The binder covers a stretch of target surface where two exposed strands meet the loops around them. Greasy and aromatic side chains sit here beside polar ones, and the strands offer backbone groups that a binder strand can pair with. The target is a DUF4360 domain-containing protein from Streptomyces, and the binder is a 65-residue minibinder. All the structures are modelled, and whether a mutation raises, lowers or preserves binding is also computed, not measured.

Target sequence: MLLTSCAAERQEHVSDAGPLSANVETGATSVFAPGDHPWMETFGSYLLCSTTGTQIKLEDIRYETPVKPLKVELQLRNAPPGFDLGPITSASGQPPKFKEIGDISGQVEPFRKGVKISQKCDQDAAAHGFTELLFVVKTGKAGGHISKTWIDYTAGGDPYTLVINWQMITCGNKIGPVNGADRCNSDEA

Starting binder sequence: EEKVVDIEIYNKDGFLVATHSVPLEPDEEKIFELLVIPITKDGIQPIRQNVLVYRDGDEYYVEDL

Computed backbone of the complex, before any changes:
Amino acid sequence: MLLTSCAAERQEHVSDAGPLSANVETGATSVFAPGDHPWMETFGSYLLCSTTGTQIKLEDIRYETPVKPLKVELQLRNAPPGFDLGPITSASGQPPKFKEIGDISGQVEPFRKGVKISQKCDQDAAAHGFTELLFVVKTGKAGGHISKTWIDYTAGGDPYTLVINWQMITCGNKIGPVNGADRCNSDEA
Amino acid sequence: EEKVVDIEIYNKDGFLVATHSVPLEPDEEKIFELLVIPITKDGIQPIRQNVLVYRDGDEYYVEDL
């Protein structure tokens, strides 16, 4: 596919071959409802790093929601060297609630345009810390499903987009676990 | 051909709280270091589960490390 028109290629779709990695592949994390809706679930393990060490400047984070949560907030966790808890697969609640579970808190702040990532992907996280993208999801009765994420960024002055196909599922009436739609409540017998 | 491997995460009381589902090619193996932090009636219970997932023929296996 060779495009013949500059108007057909907008900057938000220029390339996903840049140096940003989120350290994820294709797959899904599904979380069963802990009880009544609504509830808050935080998904993580998106470890943002530069494959080349080139500084990355985040511009925007976009996502698809085939089942729309009541709310999605994007936050960045900067865990220091010697952190007590590693990357979070999923956690009930939201920051700052993480202060109650030890040294998971790191520095957690809302995502903002212009945040810079310079950490190399191949460095030891225990020795250097890590930057983790968090999806803080408020889930209503329908459940929630984030199926695809785009991170728009610049590196070396050039625009790129990273596509993340890891899915995040919070169980509800419209969406269940990938392999078992009828196993939605962890406390039911 | 690819198959989806399900890693099931249980709390201390034996209730399933999350699944981590990944596609796996026949000759692939992957290691996942999972940290799941559910709220239970007894409070917050961090679950740390490091697993190796792999295939042998048409079957897949999930092994704790």
């Amino acid at each position: 596919m060779l495009l013949t028109s500059c108007a057909a290629e907008r900057q938000e779709h220029v390339s996903d071959a840049g140096p940003l990695s989120a350290n994820v592949e294709t797959g899904a994390t599904s979380v069963f409802a802990p009880g009544d809706h609504p509830w808050m679930e935080t998904f993580g393990s998106y470890l943002l790093c530069s494959t080349t060490g080139t500084q990355i400047k985040l511009e925007d984070i976009r996502y698809e929601t085939p089942v729309k949560p009541l709310k999605v907030e994007l936050q960045l966790r900067n865990a220091p060297p010697g952190f007590d808890l590693g990357p979070i697969t999923s956690a009930s609640g939201q920051p700052p609630k993480f202060k109650e579970i030890g040294d998971i808190s790191g520095q957690v702040e809302p995502f903002r345009k212009g945040v810079k990532i310079s950490q190399k992907c191949d460095q030891d996280a225990a020795a250097h810390g890590f930057t983790e993208l968090l999806f803080v999801v408020k889930t209503g009765k329908a459940g929630g499903h984030i199926s695809k994420t785009w991170i728009d960024y610049t590196a070396g002055g050039d625009p790129y987009t990273l596509v993340i196909n890891w899915q995040m599922i919070t169980c509800g009436n419209k969406i269940g676990p990938v392999n078992g739609a009828d196993r939605c409540n962890s406390d039911e017998a | 051909e690819e198959k989806v491997v399900d890693i099931e995460i249980y709390n201390k009381d034996g209730f399933l709280v999350a699944t981590h589902s990944v596609p796996l090619e026949p000759d692939e193996e992957k290691i996942f270091e999972l940290l799941v932090i559910p709220i239970t009636k007894d409070g917050i219970q961090p679950i740390r589960q490091n697993v190796l997932v792999y295939r042998d023929g048409d079957e897949y296996y999930v092994e704790d490390l």

The binder grips with two strands of its own. Its strand 2 (V17 to P23) pairs with target A28, S30 and F32, while H20 and V22 lean on target W166. Its strand 3 (K30 to I37) pairs with target T89, S90 and S92. There, L35 fills a pocket by target L85 and I88, and K30 forms a salt bridge with target E25. The starting design is the first current lead. Each candidate below adds its mutations to the current lead of that moment.

**Candidate 1: V17I, V22L, V36E**

The mutations are V17I and V22L on strand 2 and V36E on strand 3. In terms of binding the target, they presumably make the binder inferior to the current lead, which stays as it is. I17 keeps the backbone pairing with target F32, and L22 still rests on target W166. E36 stays against target T89 and gains a hydrogen bond to target S90, but H20 loses its packing on W166. One possible reason is that a charged residue in place of a greasy one costs more than its new hydrogen bond returns. The three mutations come together, so none can be blamed alone.

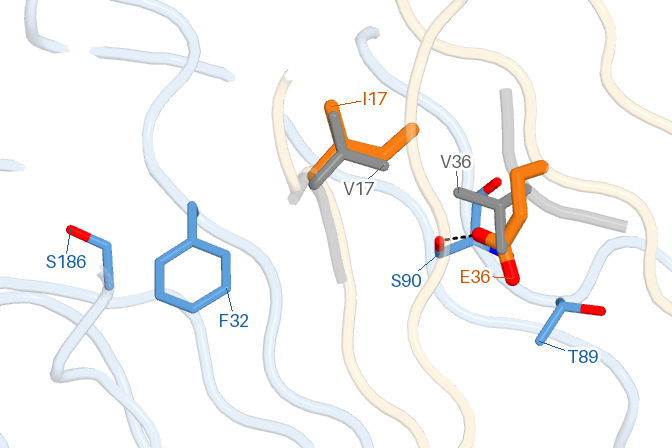
V17I and V36E near target F32, T89 and S90, with the old side chains in gray, the new ones in orange and the target's residues in blue. Only one of the repeated predictions is pictured each time, with dashes for its possible hydrogen bonds; a bond that most other predictions lack is treated as absent in the text.

**Candidate 2: F15S, L16M**

Both mutations, F15S and L16M, fall in the loop just before strand 2. Under them, the predicted affinity of this binder hardly moves, and the current lead is kept. F15 has no lasting contact with the target, and neither does S15. L16 packs against target F32, and M16 does the same. Methionine is also greasy and similar in size to leucine, which probably explains why the swap is tolerated.

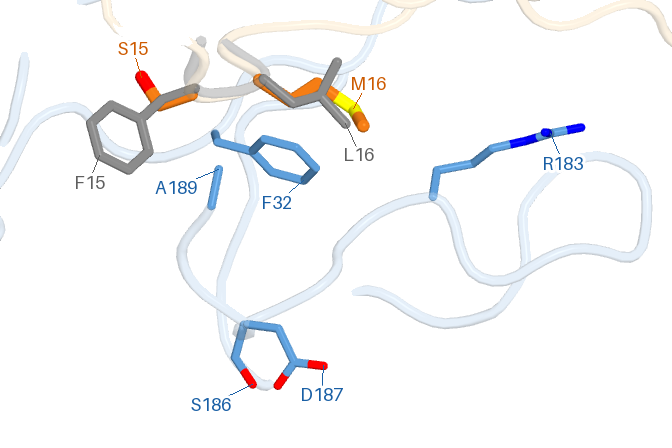
F15S and L16M in the loop before strand 2, with target F32 and R183 among the residues drawn.

**Candidate 3: H20P, I37F**

Here H20P changes the middle of strand 2, and I37F changes the end of strand 3. Entry for H20P with I37F; relative to the current lead, binding is predicted to deteriorate badly, so the lead does not change. In the lead, H20 hydrogen-bonds to target T29 and packs on W166, while I37 pairs through its backbone with target S90 and S92 and packs on A91 and I101. The model gives no trustworthy placement for this candidate, so its new contacts cannot be read. Proline lacks the backbone N–H that strand pairing relies on, so H20P is a plausible culprit, though I37F is not cleared.

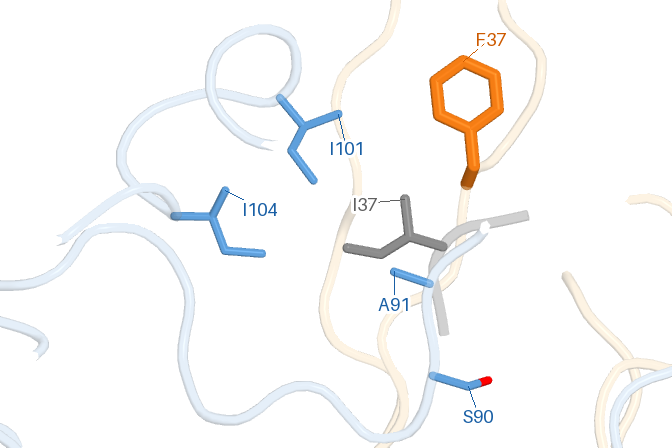
I37F laid onto the earlier design's pose, near target S90, A91 and I101.

**Candidate 4: D6S, L16E**

The pair is D6S on strand 1 and L16E in the loop before strand 2. Computed verdict: D6S with L16E in the binder weakens binding to the target by a large margin, and the current lead stands. D6 makes no lasting contact in the lead, whereas L16 packs on target F32. The modelled pose is again too uncertain to show what replaces that contact. A negative charge is a poor partner for an aromatic ring, so L16E is the likelier cause, but the pair is not separated here.

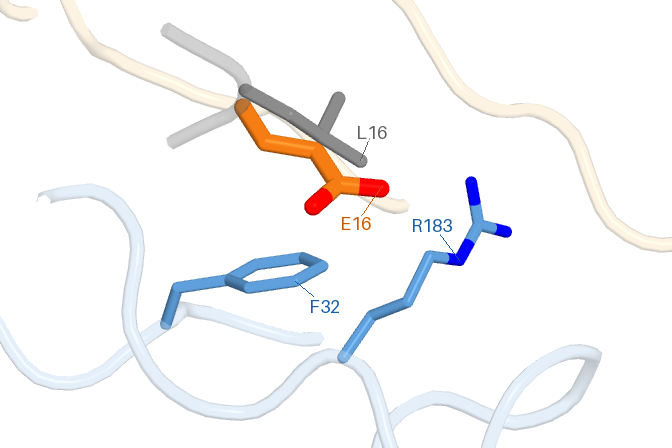
L16E laid onto the earlier design's pose, facing target F32 and R183.

**Candidate 5: V4A, A18S, L34K**

This candidate combines V4A on strand 1, A18S on strand 2 and L34K on strand 3. The variant is likely to bind the target far less avidly than the current lead, which remains in place. A4 loses the slight touch that V4 has with target N179. S18 still packs on target V31, and K34 now packs on T89, which L34 only grazes. Elsewhere, H20 and V22 both come away from target W166, and V36 leaves T89. Losing greasy contact around the tryptophan may account for the drop, but the contacts do not show which mutation causes it.

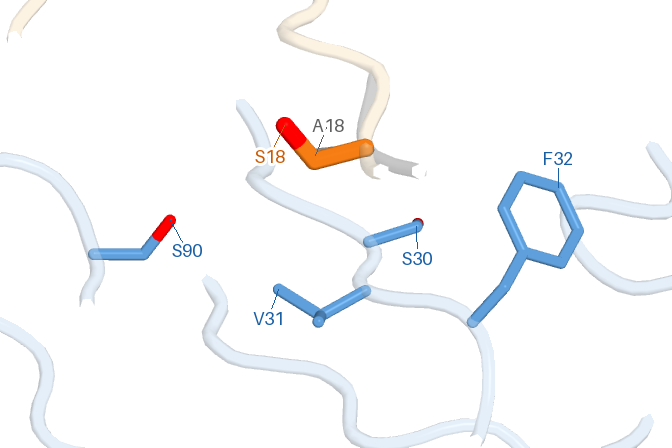
A18S on strand 2, beside target V31 and its neighbors S30 and F32.

**Candidate 6: P23T, L34N, I39H**

P23T sits at the end of strand 2, L34N on strand 3 and I39H in the loop that follows it. In terms of binding the target, they presumably make the binder greatly inferior to the current lead, which is kept. In the lead, P23 packs on target T26, L34 grazes T89, and I39 packs on S92 and the K97 side chain. No reliable pose emerges for the candidate, so the fate of these contacts is unknown. All three mutations replace greasy side chains with more polar ones, which may be the shared problem.

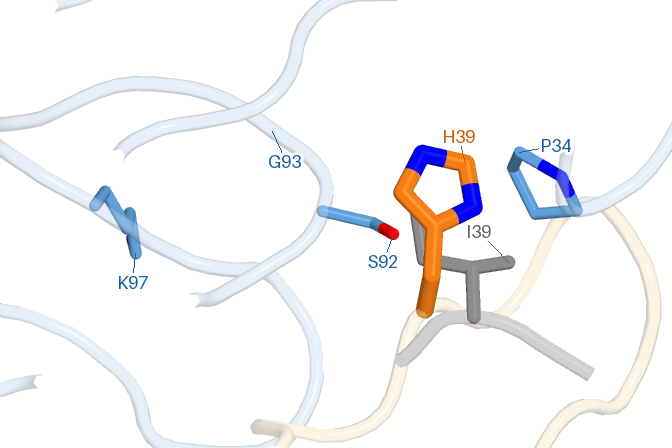
I39H in the loop after strand 3, near target S92 and K97.

**Candidate 7: D6S, P23Q, L35A**

The mutations are D6S on strand 1, P23Q at the end of strand 2 and L35A on strand 3. Under them, the predicted affinity of this binder moves downward, and the current lead is unchanged. S6, like D6, has no lasting contact. Q23 gives up packing on target T26 for a backbone hydrogen bond to the same residue. A35 keeps its backbone bonds to target T89 and S90 but no longer packs on L85 and I88. Alanine is probably too small to fill the space leucine occupied, although P23Q could also contribute.

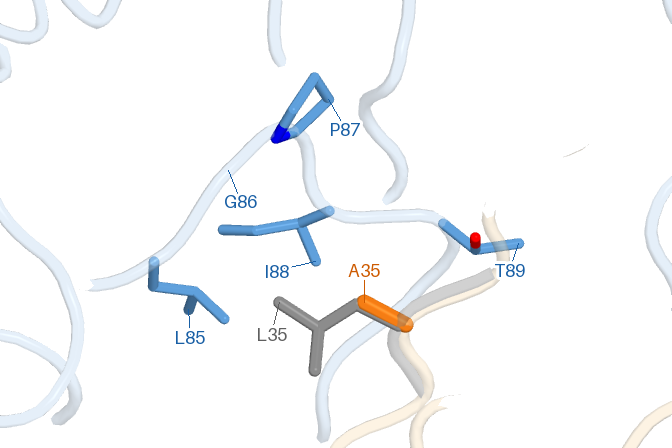
L35A on strand 3, near target L85, I88 and T89.

**Candidate 8: V17T, L34Y**

V17T opens strand 2, and L34Y lies on strand 3. Entry for V17T with L34Y; relative to the current lead, binding is expected to deteriorate sharply, and the lead carries on. T17 keeps the backbone pairing with target F32, and Y34 grazes T89 just as L34 does. Yet the whole pose shifts: H20 trades target W166 for T29 and T89, V22 also leaves W166, and L35 loses its paired backbone bond with T89. The contacts at the two mutated positions do not explain so large a loss.

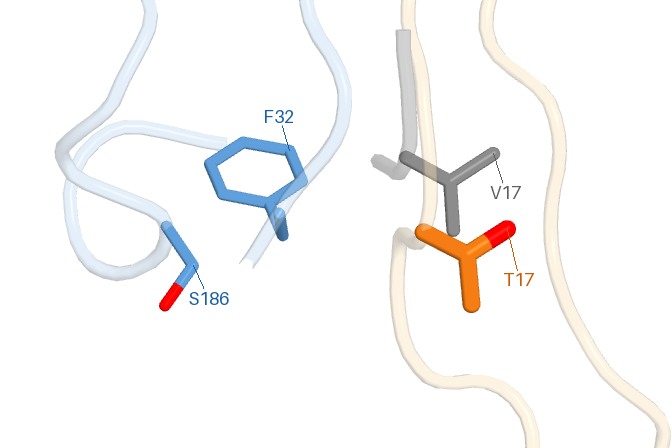
V17T at the start of strand 2, beside target F32.

**Candidate 9: A18K, L34P**

A18K is on strand 2 and L34P on strand 3. Computed verdict: A18K with L34P in the binder weakens binding to the target heavily, and the current lead holds. K18 still packs on target V31 and adds hydrogen bonds to S90, through both its side chain and its backbone. P34 makes a backbone hydrogen bond to target S45. Meanwhile the pose shifts, H20 leaves W166, and L35 leaves L85 and I88. The new polar bonds apparently do not repay the greasy packing lost, and either mutation could be behind the shift.

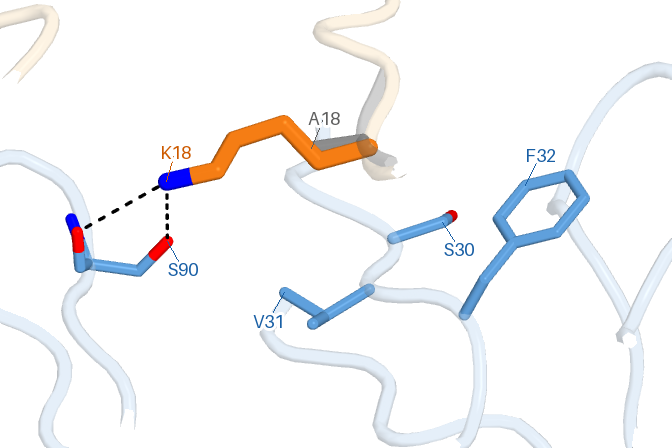
A18K on strand 2, near target V31 and S90.

**Candidate 10: V4A, D6G, K30L**

V4A and D6G are on strand 1, and K30L begins strand 3. The variant is likely to bind the target far less avidly than the current lead, so nothing is carried forward. A4 loses the faint touch on target N179, and G6 has no lasting contact, as D6 had none. K30 holds target E25 in a salt bridge, whereas L30 can only pack on it. That also leaves the binder's own E28 close to E25, negative beside negative. The lost charge pairing is the clearest likely cause, though the strand 1 mutations may add to it.

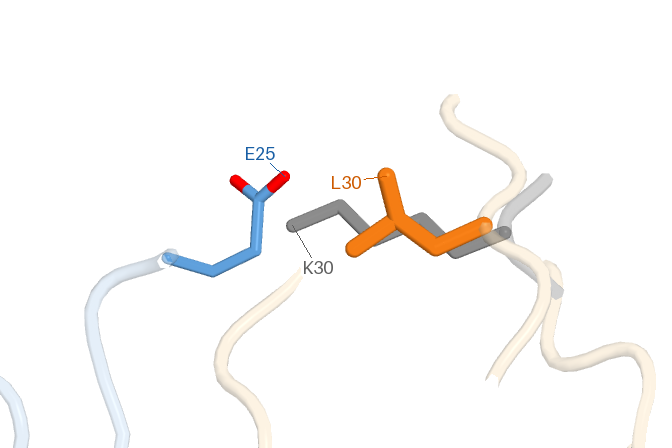
K30L at the start of strand 3, facing target E25.

**Candidate 11: A18L, T19I, Q49K**

A18L and T19I are neighbors on strand 2, and Q49K is on strand 4. In terms of binding the target, they presumably make the binder superior to the current lead, and all three are carried forward in a new lead. A18 packs only on target V31, while L18 reaches both T29 and V31. I19 keeps the backbone pairing with target S30 and adds packing on F32. Position 49 has no lasting contact before or after. The larger greasy surface on strand 2 probably helps, but the three mutations are not tested apart.

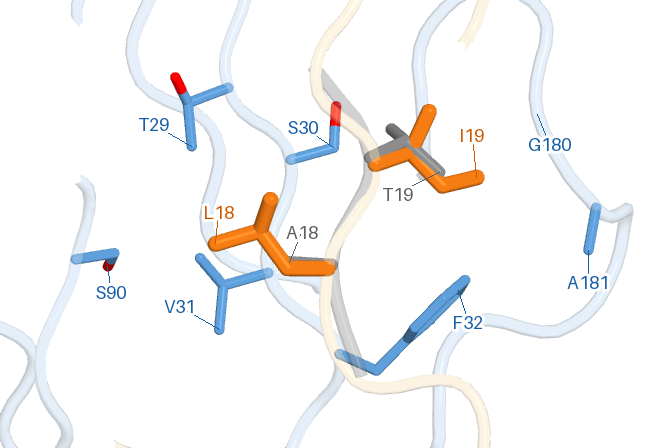
A18L and T19I on strand 2, with target T29, V31 and F32.

**Candidate 12: H20Y, L34R, V36I**

H20Y is on strand 2, with L34R and V36I on strand 3. Under them, the predicted affinity of this binder moves far downward, and the current lead from candidate 11 stays. Y20 packs on target T29 and T89 and hydrogen-bonds to T89, but gives up W166. R34 and I36 have no lasting contact, so the touches on T89 from that strand disappear. The pose shifts, and L35 and I37 each lose backbone pairing with target S90. D6 gains a salt bridge with target R183, which evidently does not make up for the loosened strand.

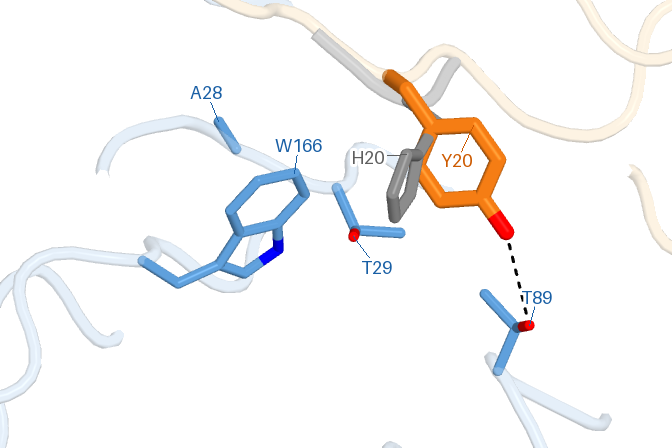
H20Y on strand 2, with target T29, T89 and W166.

**Candidate 13: V4I, P46L**

V4I is on strand 1, and P46L is in the loop before strand 4. Entry for V4I with P46L; relative to the current lead, binding is predicted to improve, and both mutations join the new lead. I4 packs on target N179, as V4 does. P46 packs on target I101, while L46 packs on L85 instead. Nearby, L35 adds contact with target P87, I39 with P34, and R48 hydrogen-bonds to the backbone of D84. Extra greasy contact around L85 is a reasonable explanation, though V4I may share the credit.

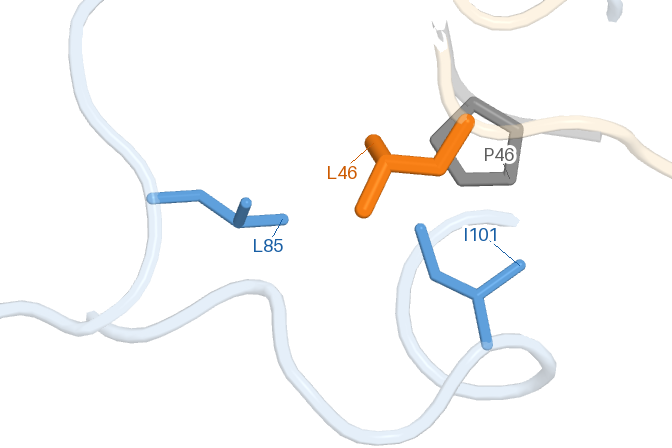
P46L in the loop before strand 4, between target L85 and I101.

**Candidate 14: H20Q, I44K**

H20Q is on strand 2, and I44K is in the loop between strands 3 and 4. Computed verdict: H20Q with I44K in the binder leaves binding to the target about as it is, and the current lead is retained. Q20 keeps both the hydrogen bond to target T29 and the packing on W166. K44 loses contact with target K97, still packs on I101, and gains a hydrogen bond to the backbone of S92. Glutamine, like histidine, is polar and can hydrogen-bond, which probably lets it stand in.

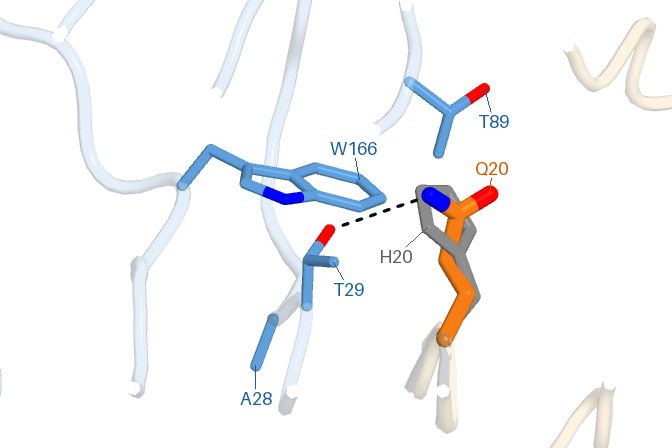
H20Q on strand 2, with target T29 and W166.

**Candidate 15: F32P, L35E, P38A**

The binder's own F32 becomes proline (F32P) on strand 3, joined by L35E on the same strand and P38A just after it. The variant is likely to bind the target far less avidly than the current lead, which is kept. In the lead, the binder's F32 has no lasting contact and P38 barely grazes target S92, but L35 packs on L85, P87 and I88 and pairs with T89 and S90. The candidate has no dependable modelled pose. Placing a charge in a greasy pocket is a likely fault, yet a proline within a pairing strand could also do harm.

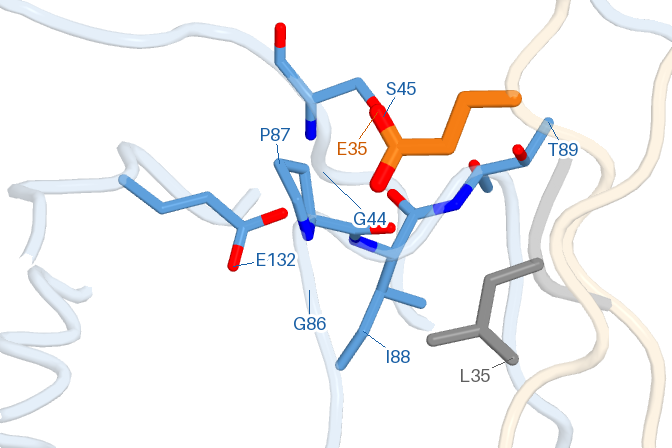
L35E laid onto the earlier design's pose, near target P87, I88 and T89.

**What this target wants from a binder**

The best design by prediction is the lead from candidate 13, which carries V4I, A18L, T19I, P46L and Q49K.

Final binder sequence: EEKIVDIEIYNKDGFLVLIHSVPLEPDEEKIFELLVIPITKDGIQLIRKNVLVYRDGDEYYVEDL

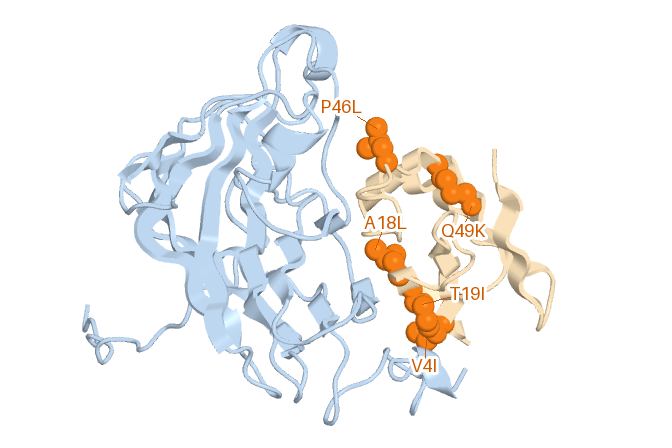
The whole final complex, with the target in pale blue, the binder in pale orange and the side chains that differ from the start as orange spheres.

The predictions favor two binder strands that stay paired with the target's, with greasy side chains filling the gaps between them. Position 35 wants a full-sized greasy residue by target L85 and I88: both alanine and glutamate appear in losing candidates. Position 16 accepts leucine or methionine against target F32, while glutamate appears in a heavy loss. Position 18 seems to favor leucine over serine or lysine, and isoleucine at 19 comes with the same gain. Leucine at 46 looks useful beside target L85.

Position 20 suits a polar side chain that can reach T29 and still lie against W166. Histidine and glutamine do both, but tyrosine loses W166, and proline comes with a collapse in the prediction. Position 30 should probably stay positive to meet target E25.

Some advice is more cautious. Every replacement tried at position 34 (lysine, asparagine, tyrosine, proline and arginine) falls in a heavy loss, always with other mutations, and its faint contact with the target does not explain why. Leaving that leucine alone is the safer choice. Changes at 17, 23 and 36 also appear only in losing groups, so their own effects remain open. Above all, new polar bonds are a poor bargain here when they come at the expense of greasy packing or strand pairing.